Student: What surface does this minibinder cover? The target is a Vibrio antitoxin Xre/MbcA/ParS toxin-binding domain-containing protein.

Target sequence: MCKSNHKVPSDFYNYKTLEIIRLGLSTDYFYFAKEELQLSKRELSRLIGLNINSTLKLEGKNGRLPPKSSEKLLMILDLLQQLDSYFGERETSLKWLKKPNIFTGNMPPLSVCDTAVGINLVANEITLLKYGLTA

Starting binder: SRRRERERVERKLSKILRALNNAIFILEEMSAKGRVPNKKKIRNAIKALRKAHRILYRERRALR

The predicted pose of the binder on its target:
Amino acid sequence: MCKSNHKVPSDFYNYKTLEIIRLGLSTDYFYFAKEELQLSKRELSRLIGLNINSTLKLEGKNGRLPPKSSEKLLMILDLLQQLDSYFGERETSLKWLKKPNIFTGNMPPLSVCDTAVGINLVANEITLLKYGLTA
Amino acid sequence: SRRRERERVERKLSKILRALNNAIFILEEMSAKGRVPNKKKIRNAIKALRKAHRILYRERRALR
């Protein structure tokens, strides 16, 4: 797995990111993300709305994730990169994502990222984490 | 309206409570990794922040 080919753009909200989502992420990218998030195949599939049987069918050389799952996956990895930039350590970033938190009603922030609203709630909390009460 | 003002105050208290929780997380991680000069003083700071969090949580609940 080539990690340099799996980076999330630093300017996530631009037209290139949209093109990547519409094309669909590769199955190689799915396994890369699985390792980055330290999740099982089943856990990651459930998180991004991918049927595990569909994941197995996509294990061909040219398999692509559906655009909706690709978008969720990229958005979640973008959140992880923001946390890495803030904490400086992947372990701390993952701990924050996996530990129950008050802003999600005592749910792990990662667990609510199965919805677009949940992803946005986590993004807003990362902003609060970085800047506190400045806004 | 009075209802709108209560909602605005509630939202601000919620933001403060989230910020306190985040500060506690950071201090606990720094302490666990041995990256603080005095663990006892940091533990005391964490206790003070948790107390403040409890007080403000109760004040927010009174608005609801």

Tutor: The first of its two helices lies across aromatic and aliphatic side chains bordered by glutamates and lysines. Binder positions run to 64, and every higher number here belongs to the target. All structures and outcomes are computed predictions, not measurements.

Student: What do K15E, E29N and K33M do?

Tutor: They are predicted to be deleterious, so the start remains the baseline. K15 rests against target L128, E29 pairs with K95, and K33 with E89 and E91. The variant cannot be placed reliably, but removing those complementary charges is a plausible cause.

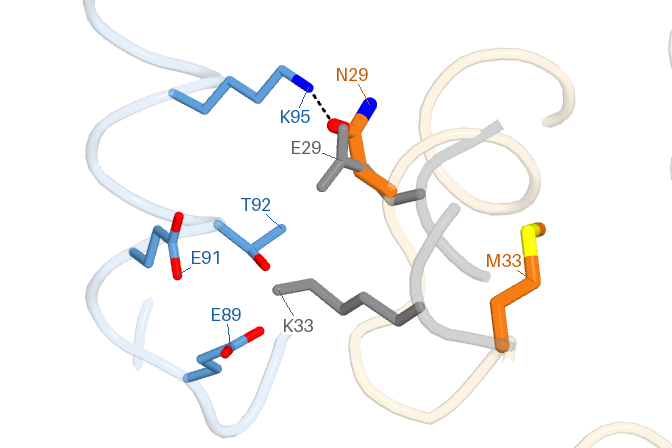
E29N and K33M near target E89, E91, T92 and K95, with old side chains gray, new ones orange and target residues blue. These views use one predicted model apiece and draw its polar contacts as dashes; a bond that most other predictions lack is treated as absent in the text.

Student: How about L17I, K33R and R35L?

Tutor: The prediction is deleterious, and the baseline stays. L17 only grazes target I102, while K33 and R35 both form salt bridges with E89. Arginine at 33 keeps the charge but leucine at 35 loses it, which may matter, though the new arrangement is uncertain.

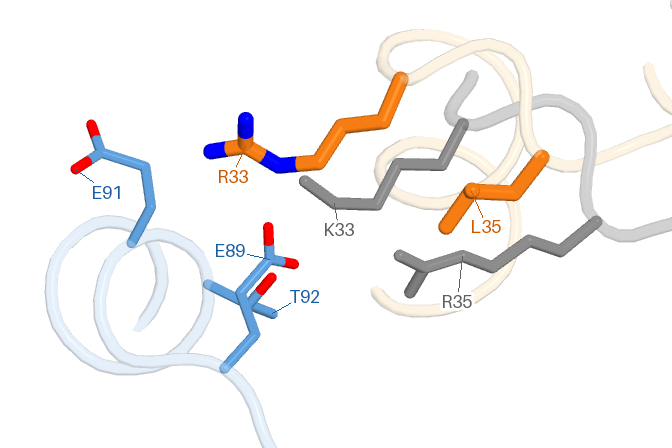
K33R and R35L with target E89, E91 and T92.

Student: And A19L, N21Q, K47R and K51Q?

Tutor: This set is predicted to be beneficial and becomes the baseline. Where alanine touches target L133, the larger L19 reaches L128 and G132. Q21 exchanges asparagine's hydrogen bond to N101 for one to the I102 backbone, and lies against both residues. Positions 47 and 51 make no lasting contact here, so extra reach at 19 and 21 is the likelier explanation.

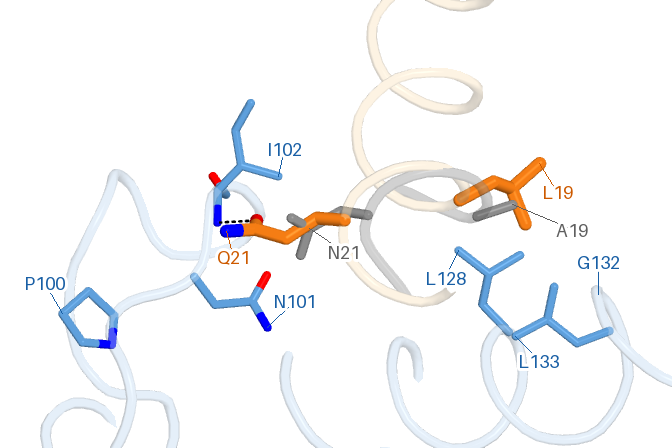
N21Q and A19L with target N101, I102, L128, G132 and L133.

Student: What follows from L19P, N22H, P37S and H53F?

Tutor: Together they are predicted to be neutral, and none is kept. Proline, a poor helix former, gives up L19's contacts. H22 hydrogen-bonds to target Y86 in place of E125, F53 sits more fully against I102, and S37 stays off the target. Gains and losses may cancel.

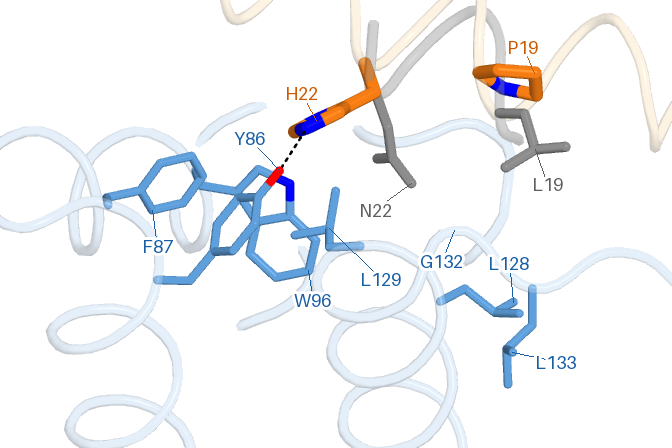
N22H and L19P with target Y86, F87, L128, L129 and G132.

Student: What if N22H comes with K15I?

Tutor: That pair is predicted to be beneficial and carries forward. H22 keeps asparagine's hydrogen bond to target E125 and its contact with L129, while adding packing against W96 and E125. A polar ring seems suited to this partly oily, partly charged spot. I15 loses lysine's faint touch on L128, but the two effects cannot be separated.

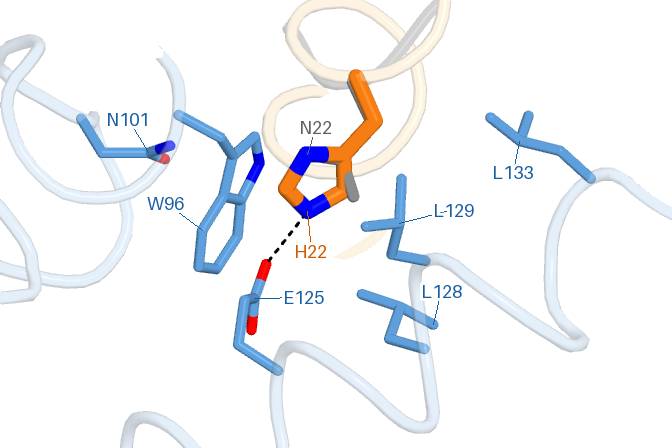
N22H with target W96, E125, L128 and L129.

Student: How do I16P, L19H, I26V and R61E fare?

Tutor: They are predicted to be strongly deleterious and are dropped. In the baseline, L19 covers target L128, G132 and L133, and I26 meets Y86, while I16 and R61 lack stable contacts. No dependable complex emerges. Proline may disturb the helix while histidine and the smaller valine weaken nonpolar packing.

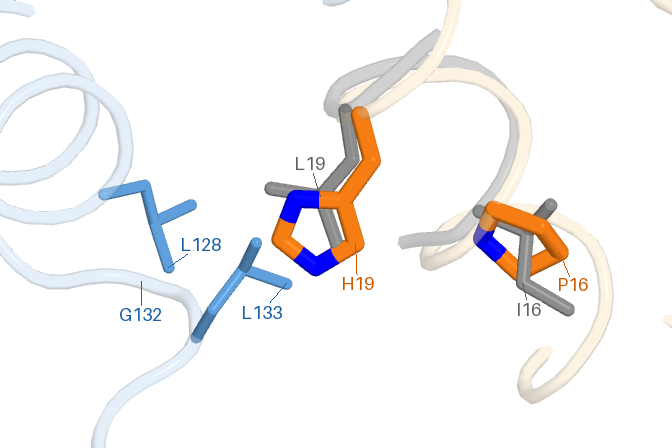
L19H and I16P with target L128, G132 and L133.

Student: What about I16A, K41A and A48D?

Tutor: The predicted effect is beneficial, giving a new baseline. None of the old side chains holds the target, and A41 and D48 merely brush Y86 and G132, respectively. However, the binder shifts: I15 gains L133, I26 gains F87, H22 trades W96 for L128, and L19 leaves G132. The benefit may come from this reseating.

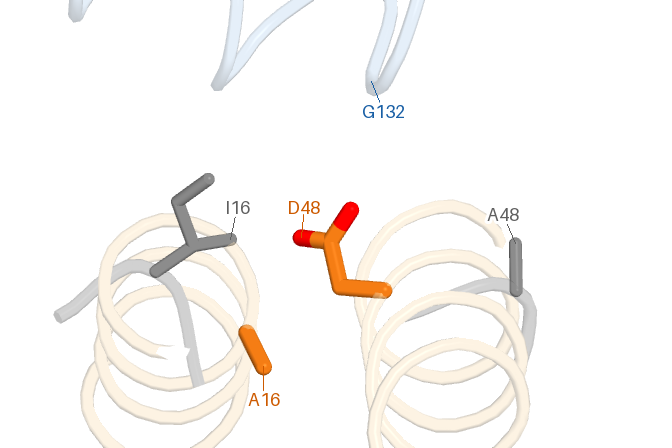
A48D and I16A with target G132, the old binder laid onto the new pose.

Student: What does R2E do alone?

Tutor: It is predicted to be beneficial and joins the baseline. Neither side chain engages the target, so contacts do not explain it. Glutamate near a helix's amino end often stabilizes the helix, which is one possibility.

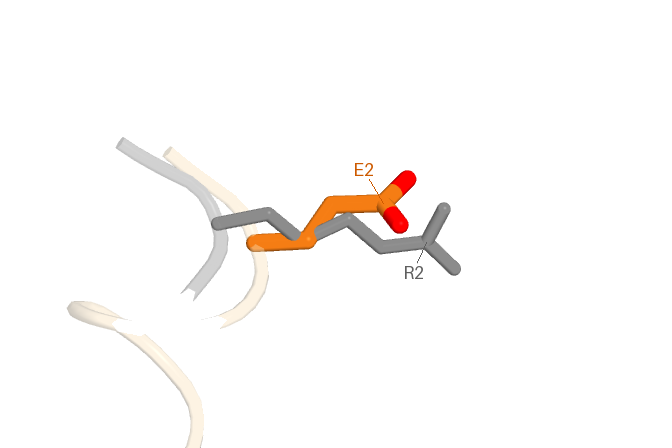
R2E, with no target residue close enough to draw.

Student: And L19F, A41N and N44T?

Tutor: This trial is predicted to be strongly deleterious and is discarded. F19 adds target G132 to leucine's contacts, but T44 loses asparagine's hydrogen bond and packing with Y86, and position 41 loses its light touch there. The binder moves, and H22 switches from E125 to Y86. Either bulk at 19 or the loss at 44 could contribute.

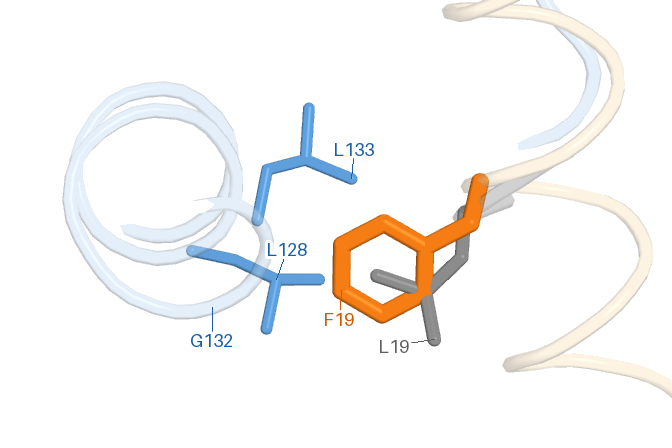
L19F with target L128, G132 and L133.

Student: What happens with S31V?

Tutor: It is predicted to be strongly deleterious, so serine stays. Neither residue has a steady target partner, yet I26 loses F87, E28 its salt bridge to K99, and N38 its hydrogen bond to the Y86 backbone. The harm looks indirect, perhaps because branched valine disturbs the helix near the loop.

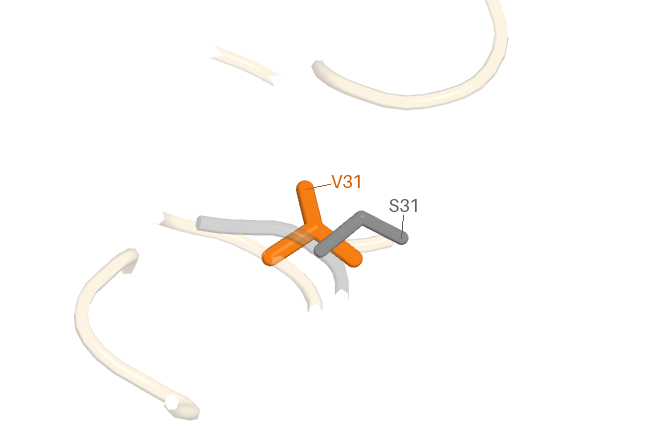
S31V, with no target residue within drawing range.

Student: And R64Q?

Tutor: Neutral is the prediction, leaving the baseline unchanged. This terminal position stays off the target either way. K33 loses a hydrogen bond to T92, apparently at little cost.

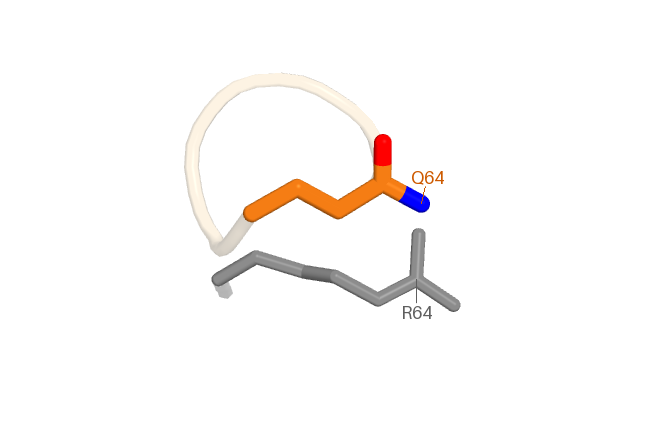
R64Q, with no target residue near enough to show.

Student: How do Q21Y, K33T and D48S compare?

Tutor: They are predicted to be deleterious and are not adopted. Y21 still lies against target N101 and I102, but its backbone hydrogen bond moves from I102 to P100. S48 gives up a marginal touch on G132. Short, uncharged T33 loses the links to E89, E91 and T92, a plausible cost that this trial does not isolate.

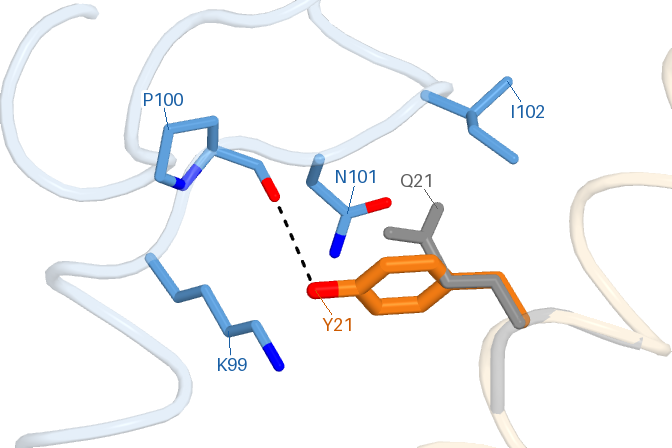
Q21Y with target K99, P100, N101 and I102.

Student: What about K39P?

Tutor: This edit is predicted to be beneficial and enters the baseline. Neither residue contacts the target steadily, and F25 loses K99, so the interface offers no clear explanation. Proline may steady the start of the second helix, a place where it is often tolerated.

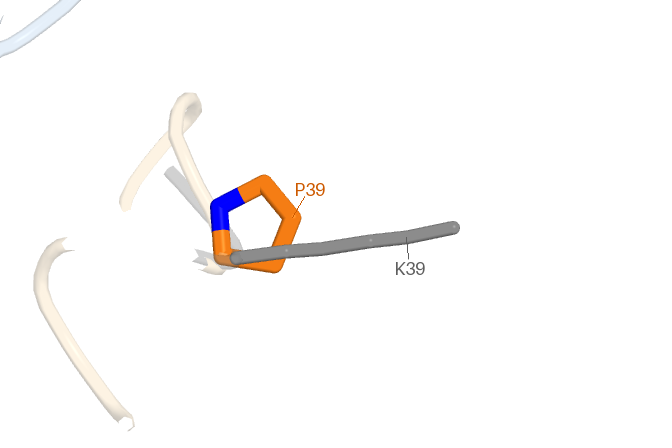
K39P, with no target residue close enough to appear.

Student: What does L19F do by itself?

Tutor: Alone, it is predicted to be strongly deleterious, so leucine remains. The ring keeps target L128 and L133 and adds G132, but I15 loses its packing with L133 and Q51 its hydrogen bond to that residue's backbone. Phenylalanine may be too bulky to share this patch with its neighbors.

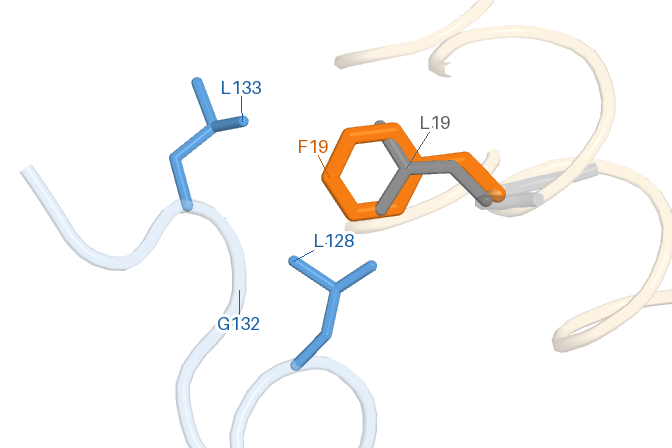
L19F beside target L128, G132 and L133.

Student: And F25I, N38Q and K40S?

Tutor: A strongly deleterious effect is predicted, and the baseline holds. F25 nestles among target F87, T92, K95 and W96, whereas isoleucine reaches only F87. Q38 touches G88 instead of bonding to the Y86 backbone, and S40 loses a slight contact with Y86. Underfilling the aromatic pocket probably hurts, though the other edits may too.

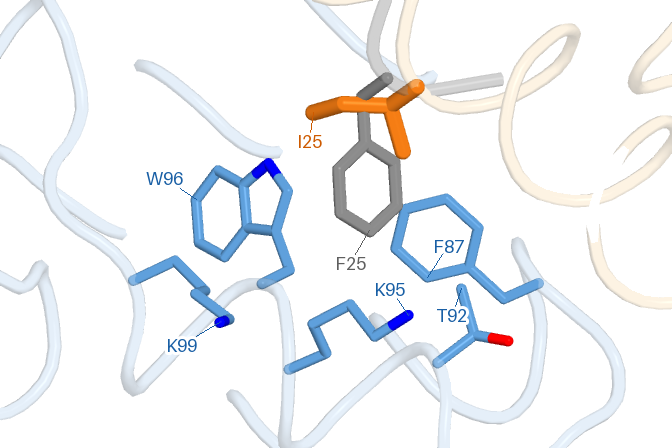
F25I with target F87, T92, K95, W96 and K99.

Student: What comes of L19K with N38D?

Tutor: The pair is predicted to be strongly deleterious and is set aside. K19 hydrogen-bonds to the target's G132 backbone but abandons leucine's packing with L128 and L133. D38 loses the bond to the Y86 backbone, perhaps because aspartate lacks asparagine's donor group. New bonds from K40 to the S85 and Y86 backbones apparently do not compensate.

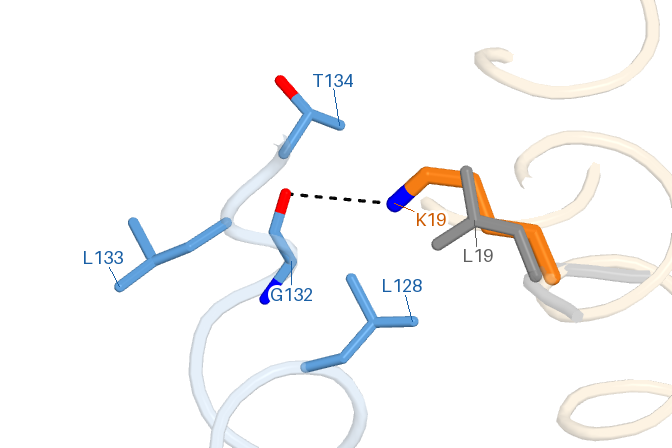
L19K with target L128, G132, L133 and T134.

Student: Which design is best overall?

Tutor: The baseline reached with K39P, which is predicted to be far better than the start. It also carries R2E, K15I, I16A, A19L, N21Q, N22H, K41A, K47R, A48D and K51Q.

Final binder: SERRERERVERKLSIALRLLQHAIFILEEMSAKGRVPNPKAIRNAIRDLRQAHRILYRERRALR

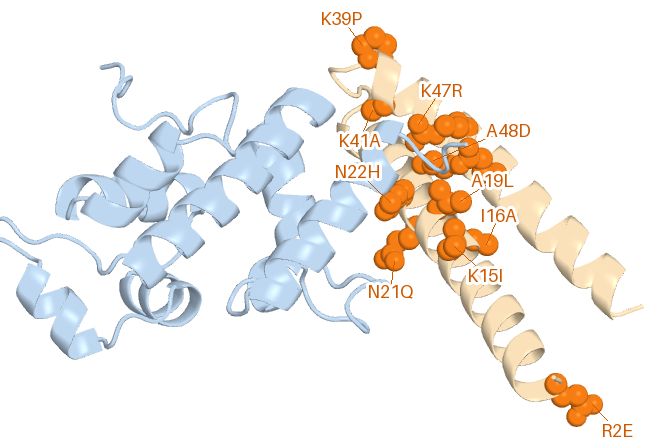
The final complex, with the target pale blue, the binder pale orange and side chains that differ from the start as orange spheres.

Student: So what does this target want from a binder?

Tutor: The predictions favor a nonpolar face on the first helix: aromatic F25 against target F87 and W96, I26 on F87, and aliphatic I15 and L19 over the L128 and L133 patch. Beside these sit residues that both pack and hydrogen-bond, Q21 at I102 and H22 at E125. Complementary charges border them, pairing R18 with E125, E28 with K99, E29 with K95, and K33 with E89 and E91. From the loop and second helix, N38 and N44 bond to Y86, while the long, polar R47 and Q51 reach the backbone between L129 and L133.

The clearest things to avoid are phenylalanine at 19 and valine at 31, each tried alone. Combined edits also caution against lysine or histidine at 19, losing the ring at 25, removing charge at 29 or 33, and replacing the asparagines at 38 and 44. Away from the interface, the predictions favor glutamate at 2 and proline at 39.